# A nanobody against a DUF59 domain-containing protein

The nanobody covered a patch of loops and helix residues on its target, a DUF59 domain-containing protein from Acetobacteraceae. The patch combined nonpolar side chains, including leucine, methionine and tryptophan, with polar and acidic ones. All structures and outcomes described here were computed, and none came from a measurement of binding.

Target sequence: MTDKNTEAFHENVESDKPVLENNDQSSKEIGLPDQDDVIAAISTVYDPEIPVNVYELGLIYTIDLHDDGRVEIEMSLTAPNCPSAQELPEMIRLAVLAAPKVSSVEVRIVWDPPWDMSRMSDDARLALNLF

Starting nanobody: QVKLQESGGGLVQPGGSLRLSCASSVPLSSFNFMGWYRQAPGKQRELVAGILGRFATSYADSVKGRFTISRDDAKNTVFLQMNSLTTEDTAVYYCNAAVQEGGEKSQYWGQGTQVTVSS

Computed backbone of the complex, before any changes:
Amino acid sequence: MTDKNTEAFHENVESDKPVLENNDQSSKEIGLPDQDDVIAAISTVYDPEIPVNVYELGLIYTIDLHDDGRVEIEMSLTAPNCPSAQELPEMIRLAVLAAPKVSSVEVRIVWDPPWDMSRMSDDARLALNLF
Amino acid sequence: QVKLQESGGGLVQPGGSLRLSCASSVPLSSFNFMGWYRQAPGKQRELVAGILGRFATSYADSVKGRFTISRDDAKNTVFLQMNSLTTEDTAVYYCNAAVQEGGEKSQYWGQGTQVTVSS
């Protein structure tokens, strides 16, 4: 996969890795994603300051799955002024894009209802020594 | 050695305000969680307010809108601003900090500071 530019304008070529929407490496079946696979993908993403994955932290409010592999996610953040606010949605988008059958992912931040600690799973509260 | 020291407790009238401070002997960035617990006579200790990381705050339902937790990293200090106090807020308030590294957890507690709300 060569994304160079030169000079140029560009874009390019084959490559190794799970780059999914390009076509020469596209062995991926597209269709209605399995919710458990999407949740597992989301669960690999951690808040940059809190050592709990974003699913157990309770940041994911809705997951909409579509027959054409499109996934739409509404999520919130633990604080509206967090400097990492832009990074987390993109990390989630990329993680979910790699899940089986997924063709595209949209992640939107919502602020209502606001997040609070009551949204954390019991396991997350235990991991942080909270009750 | 981590030490946490609370200050700012005392006697206050209902409707009044107090500001608690918790000074840490180490930078606050050493912790994943810092917070305030309280224990009233005859009751279980409860989490009042906490900060996860630098920005994520949360509050017990009984104090939402009245209490504000904040941190000053330059002073290694966490604060609890308590407004509109009632007699139900009377308790010993404890500063707590927690860190998890490599699957191991450590907690640190201050000695506590008494807050008494009485007319």

Residues are numbered sequentially along each chain, without an antibody numbering scheme. In each round a script made one change to the reference, meaning the best design up to that point.

## The CDR2 face

Round 1 changed binder Ser58 to Ile. The serine had rested against target Met117 and hydrogen bonded to its backbone. The modelled interface after this change was plausibly more stable, and the variant became the reference. Ile58 gave up the hydrogen bond but touched target Trp115, Met117 and Leu130, while binder Lys105 lost its contact with target Asn129. Covering this nonpolar cluster was probably worth more than the lost interactions.

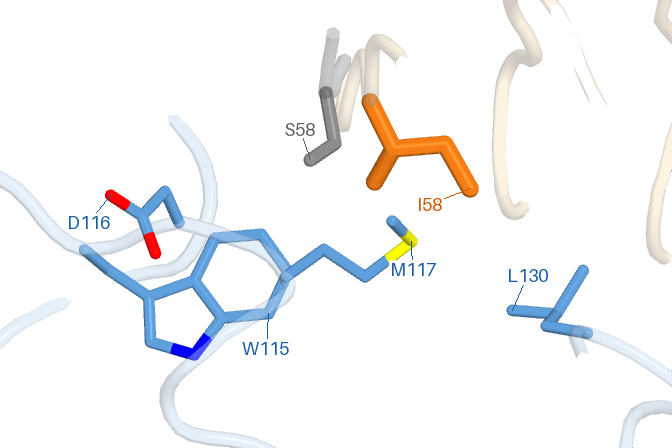
Ser58 to Ile, with the old side chain in gray, the new one in orange, and target Trp115, Asp116, Met117 and Leu130 in blue. Dashes in these pictures mark polar contacts in a single prediction; the text follows the consensus of the predictions, so the two can differ.

Round 2 changed binder Gly53 to Ala, where the glycine had only grazed target Glu49 and Ile50. In the prediction, the variant seemed to bind far less strongly than the reference, and it was dropped. It could not be placed reliably on the target. There may have been no room for even a methyl group, or the loop may have needed a backbone shape that glycine adopts most easily.

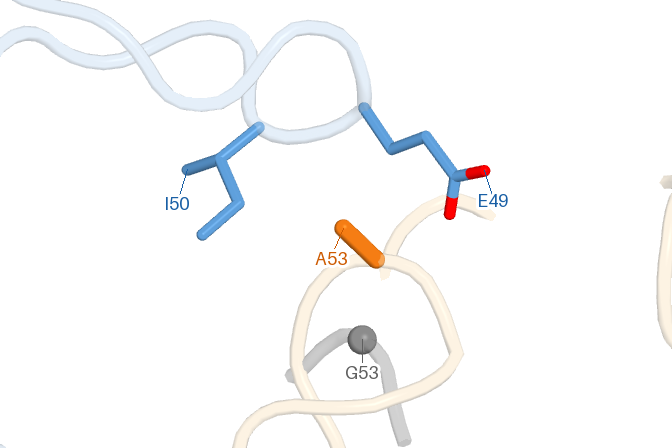
Gly53 to Ala, beside target Glu49 and Ile50.

Round 3 changed binder Arg54 to Lys. The arginine had lain against target Glu49, forming a salt bridge and a backbone hydrogen bond with it. Following the change, predicted binding was reduced, so arginine stayed. The variant's position was too uncertain for contacts to explain the loss, but a positive charge alone was apparently not enough.

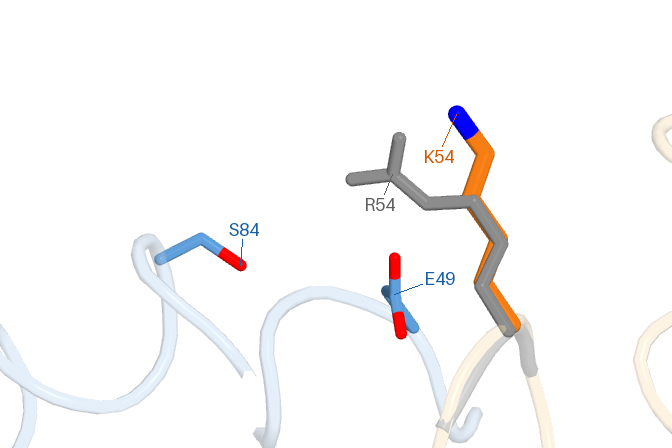
Arg54 to Lys, with target Glu49 and Ser84.

Round 4 changed binder Ala56 to Thr, at a position that had touched target Thr78. The computed interface was plausibly more stable afterwards, and Thr56 joined Ile58 in the reference. The threonine kept that contact, added a hydrogen bond to Thr78 and reached target Ile50 and Trp115. Its short branched side chain probably suited this mixed site by offering both a hydroxyl and a methyl group.

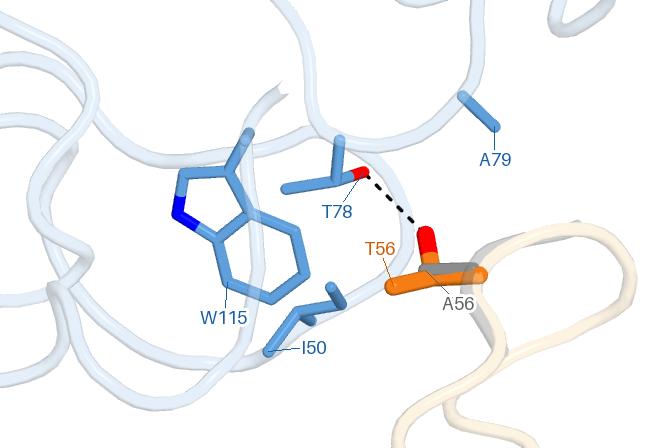
Ala56 to Thr, among target Ile50, Thr78, Ala79 and Trp115.

## CDR2 around target Glu49 and Ile50

Round 5 changed binder Phe55 to Tyr. The phenylalanine ring had lain across target Glu49, Cys82 and Pro83. The variant was predicted to bind about as strongly as the reference and was not adopted. Tyrosine kept those contacts and added target Asn81, suggesting that the shared ring did the work and the hydroxyl contributed little.

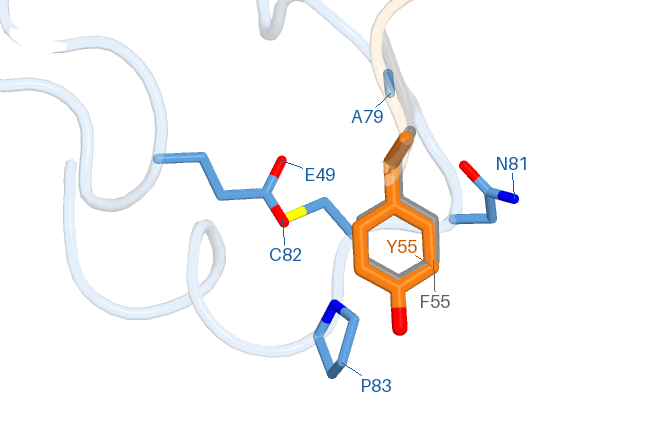
Phe55 to Tyr, with target Glu49, Ala79, Asn81, Cys82 and Pro83.

Round 6 changed binder Phe55 to Gly, removing the ring from those same target residues. Following this change, computed binding was greatly reduced, and phenylalanine remained. No dependable model of the complex emerged. Since tyrosine had been tolerated, the likely cause was the loss of a broad packing surface, perhaps along with a more flexible loop.

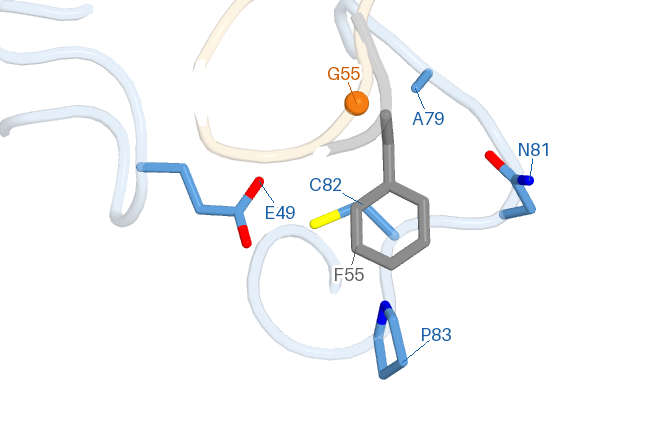
Phe55 to Gly, laid onto the earlier design's pose, with target Glu49, Ala79, Asn81, Cys82 and Pro83.

Round 7 changed binder Arg54 to Tyr. In the reference, the arginine still made its salt bridge and backbone hydrogen bond to target Glu49. The modelled interface was plausibly as stable as before, and the reference stood. Tyrosine lost the salt bridge but kept the backbone bond, while binder Phe55 gained its own backbone bond to Glu49 and a contact with target Asn81. These gains may have offset the missing charge. The salt bridge thus looked dispensable, although why lysine had fared worse remained unexplained.

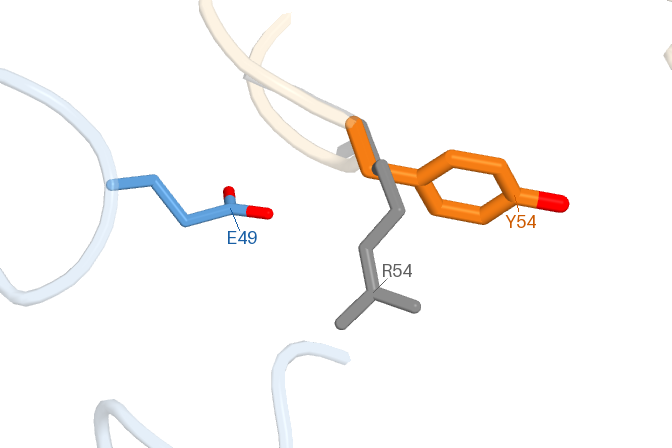
Arg54 to Tyr, next to target Glu49.

Round 8 changed binder Leu52 to Ile. The leucine had nestled against target Ile50, Leu128 and Leu130. In the prediction, this variant seemed to bind much less strongly than the reference, and it was set aside. Isoleucine touched only Ile50, and binder framework residue Tyr37 lost its hydrogen bond to the backbone of target Asn129. Size and hydrophobicity were nearly unchanged, so shape probably mattered: branching closer to the backbone may have put the target leucines out of reach.

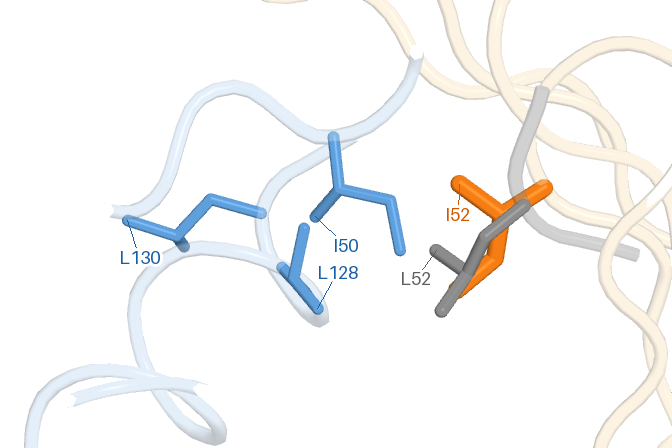
Leu52 to Ile, with target Ile50, Leu128 and Leu130.

## CDR3 and CDR2 near the target's C-terminal stretch

Round 9 changed binder Lys105 to Arg in CDR3. The lysine had touched target Ala127 and hydrogen bonded to the backbone of target Leu126. Following the change, predicted binding was essentially unaltered, and lysine was retained. Arginine exchanged both interactions for a contact with target Asn129, which suggested that the interface did not depend on exactly where this long, charged side chain lay.

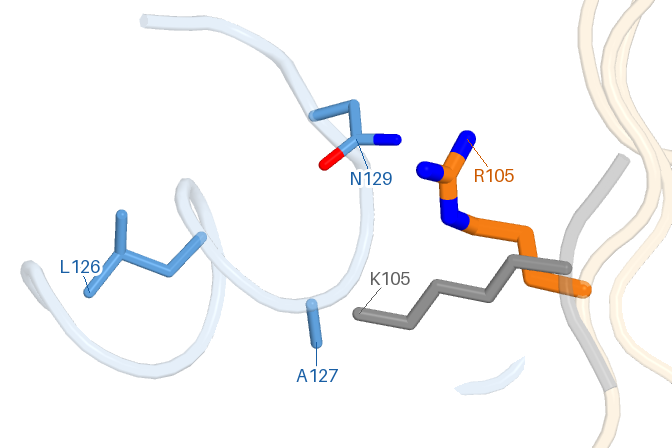
Lys105 to Arg, near target Leu126, Ala127 and Asn129.

Round 10 changed binder Leu52 to Glu, at the CDR2 position that met target Ile50, Leu128 and Leu130. The computed interface was plausibly far less stable, and the change was discarded. The variant had no trustworthy placement. Burying a carboxylate among nonpolar side chains would probably cost it its hydration with little in return.

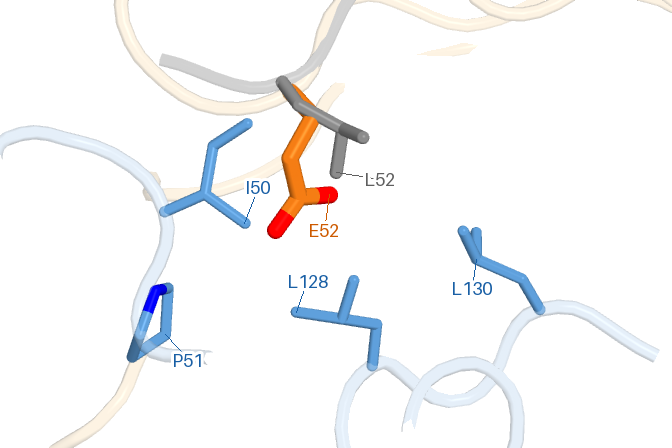
Leu52 to Glu, laid onto the earlier design's pose, with target Ile50, Pro51, Leu128 and Leu130.

## CDR2 opposite target Glu49 and Thr78

Round 11 changed binder Gly53 to Arg. The glycine had made only faint contact with target Glu49. The variant was predicted to bind far less strongly than the reference, so glycine stayed. As with alanine, the bound arrangement was uncertain. The nearby acid did not rescue a positive side chain, and similar results for a small and a large replacement pointed to a limit on space or backbone geometry.

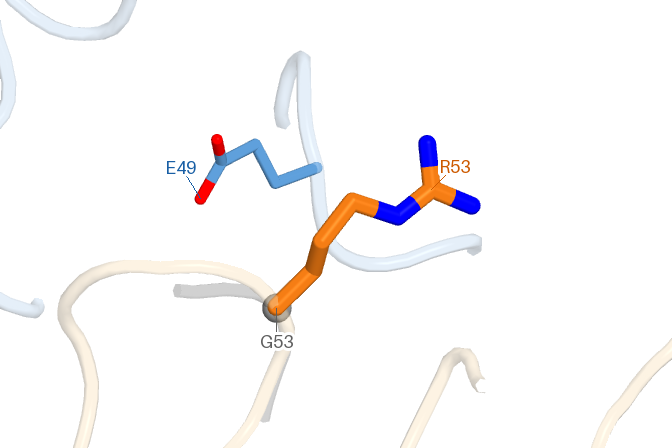
Gly53 to Arg, laid onto the earlier design's pose, with target Glu49.

Round 12 changed binder Thr56 to Met. The threonine had touched target Ile50, Thr78 and Trp115 and hydrogen bonded to Thr78. Following this change, expected binding fell sharply, and threonine was kept. The complex could not be modelled with confidence. Methionine lacked the hydroxyl and was probably too long for a site that had accommodated alanine and threonine.

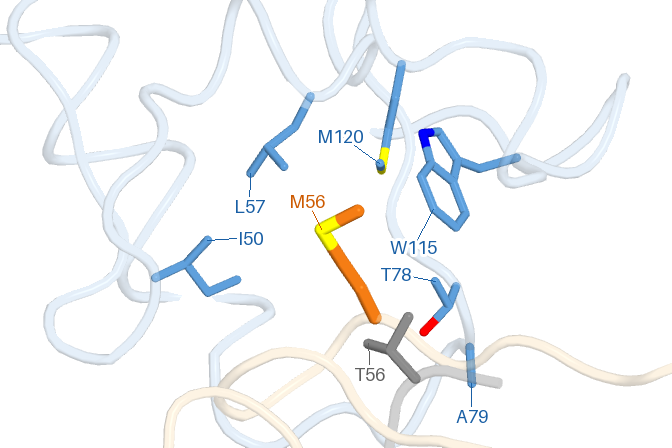
Thr56 to Met, among target Ile50, Leu57, Thr78, Ala79, Trp115 and Met120.

## The surfaces around target Pro51 and Trp115

Round 13 changed binder Gln100 to Leu in CDR3. The glutamine had just brushed target Pro51 and Ala127. The modelled interface was plausibly less stable afterwards, and the change was not carried forward. Leucine settled against both residues and against target Leu128, so the contacts did not explain the decline. Extra nonpolar contact was no guarantee of a better design.

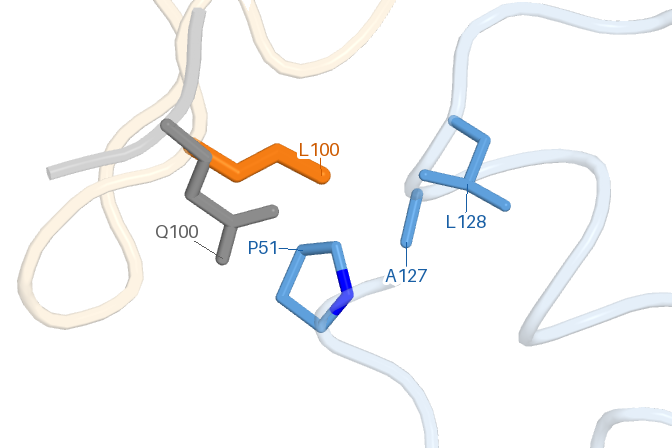
Gln100 to Leu, with target Pro51, Ala127 and Leu128.

Round 14 changed binder Ile58 to Glu in CDR2, where isoleucine had covered target Trp115, Met117 and Leu130. In the prediction, the variant seemed to bind much less strongly than the reference, and it was dropped. No reliable bound structure was obtained. A negative charge probably suited this nonpolar cluster poorly, and nearby target Asp116 may have repelled it.

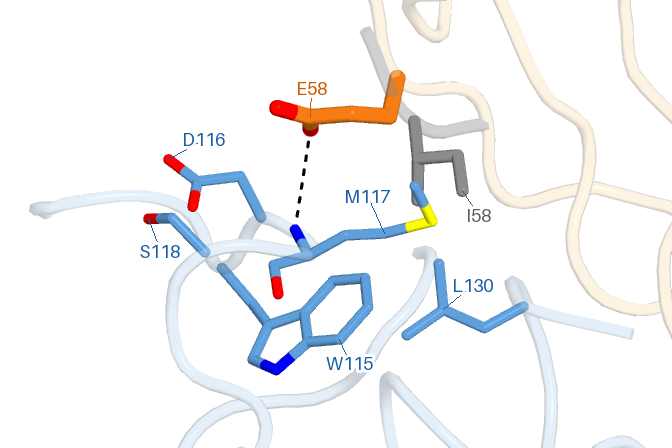
Ile58 to Glu, with target Trp115, Asp116, Met117, Ser118 and Leu130.

Round 15 changed binder Thr56 to Ser, taking a methyl group from the residue that met target Ile50, Thr78 and Trp115. Following the change, computed binding was reduced, and threonine remained. Serine kept the contact and hydrogen bond with Thr78 but lost Ile50 and Trp115. This suggested that threonine's advantage came partly from its methyl group.

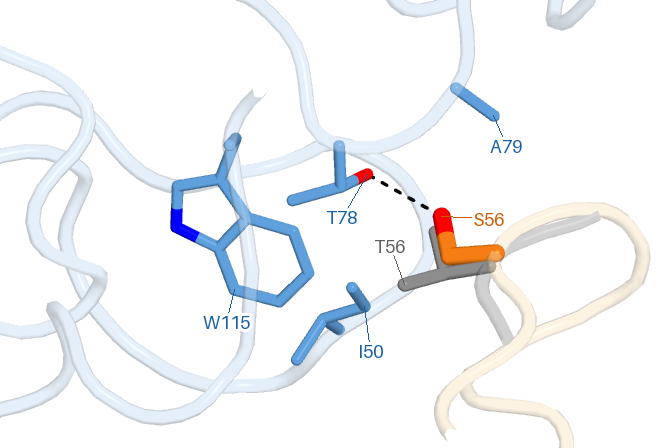
Thr56 to Ser, among target Ile50, Thr78, Ala79 and Trp115.

Round 16 changed binder Asn32 to Tyr in CDR1. The asparagine had only skimmed target Pro51. The predicted interface after this change was plausibly more stable, and the variant became the reference. Tyr32 lay against target Pro51 and Leu128 and hydrogen bonded to the Leu128 backbone. Its ring probably bridged nonpolar surfaces that the shorter asparagine could not span, with the hydrogen bond helping to hold it there.

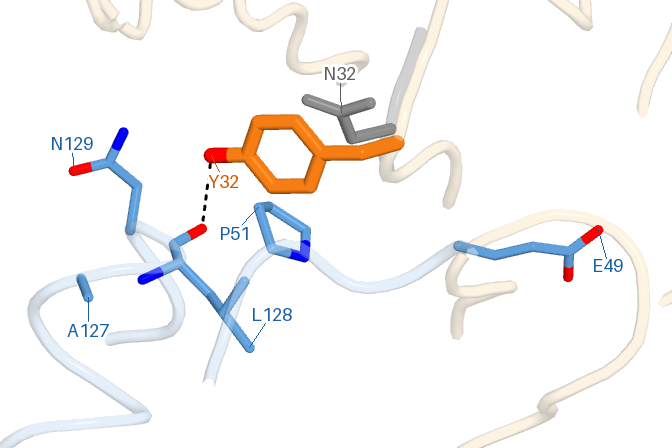
Asn32 to Tyr, with target Glu49, Pro51, Ala127, Leu128 and Asn129.

## The whole interface

The best design combined Ser58 to Ile, Ala56 to Thr and Asn32 to Tyr. It was predicted to be far better than the starting nanobody, and its interface was modelled with confidence.

Final nanobody: QVKLQESGGGLVQPGGSLRLSCASSVPLSSFYFMGWYRQAPGKQRELVAGILGRFTTIYADSVKGRFTISRDDAKNTVFLQMNSLTTEDTAVYYCNAAVQEGGEKSQYWGQGTQVTVSS

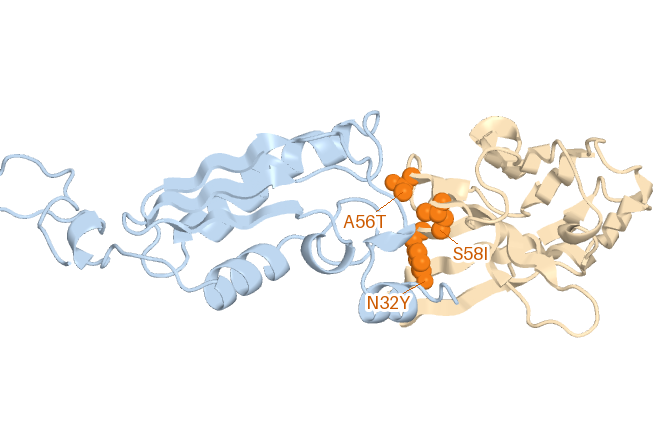
The whole final complex, with the target in pale blue, the binder in pale orange and the side chains that differ from the start as orange spheres.

The predictions favored an interface carried mainly by CDR2. Binder position 52 did best with leucine against target Ile50 and Leu130, and position 53 with glycine. Position 55 called for an aromatic ring over target Glu49, Cys82 and Pro83. Position 56 favored threonine, which bonded to target Thr78 while touching Ile50 and Trp115, and position 58 favored nonpolar isoleucine against target Trp115, Met117 and Leu130. In CDR1, tyrosine at 32 strengthened the predicted hold on target Pro51 and Leu128.

There was more freedom at binder position 54, where arginine and tyrosine fared alike, and at 105, where lysine and arginine did. The predictions disfavored lysine at 54, serine at 56 and leucine at 100. They weighed most heavily against glutamate at 52 or 58, isoleucine at 52, a side chain at 53, removal of the ring at 55 and a long methionine at 56.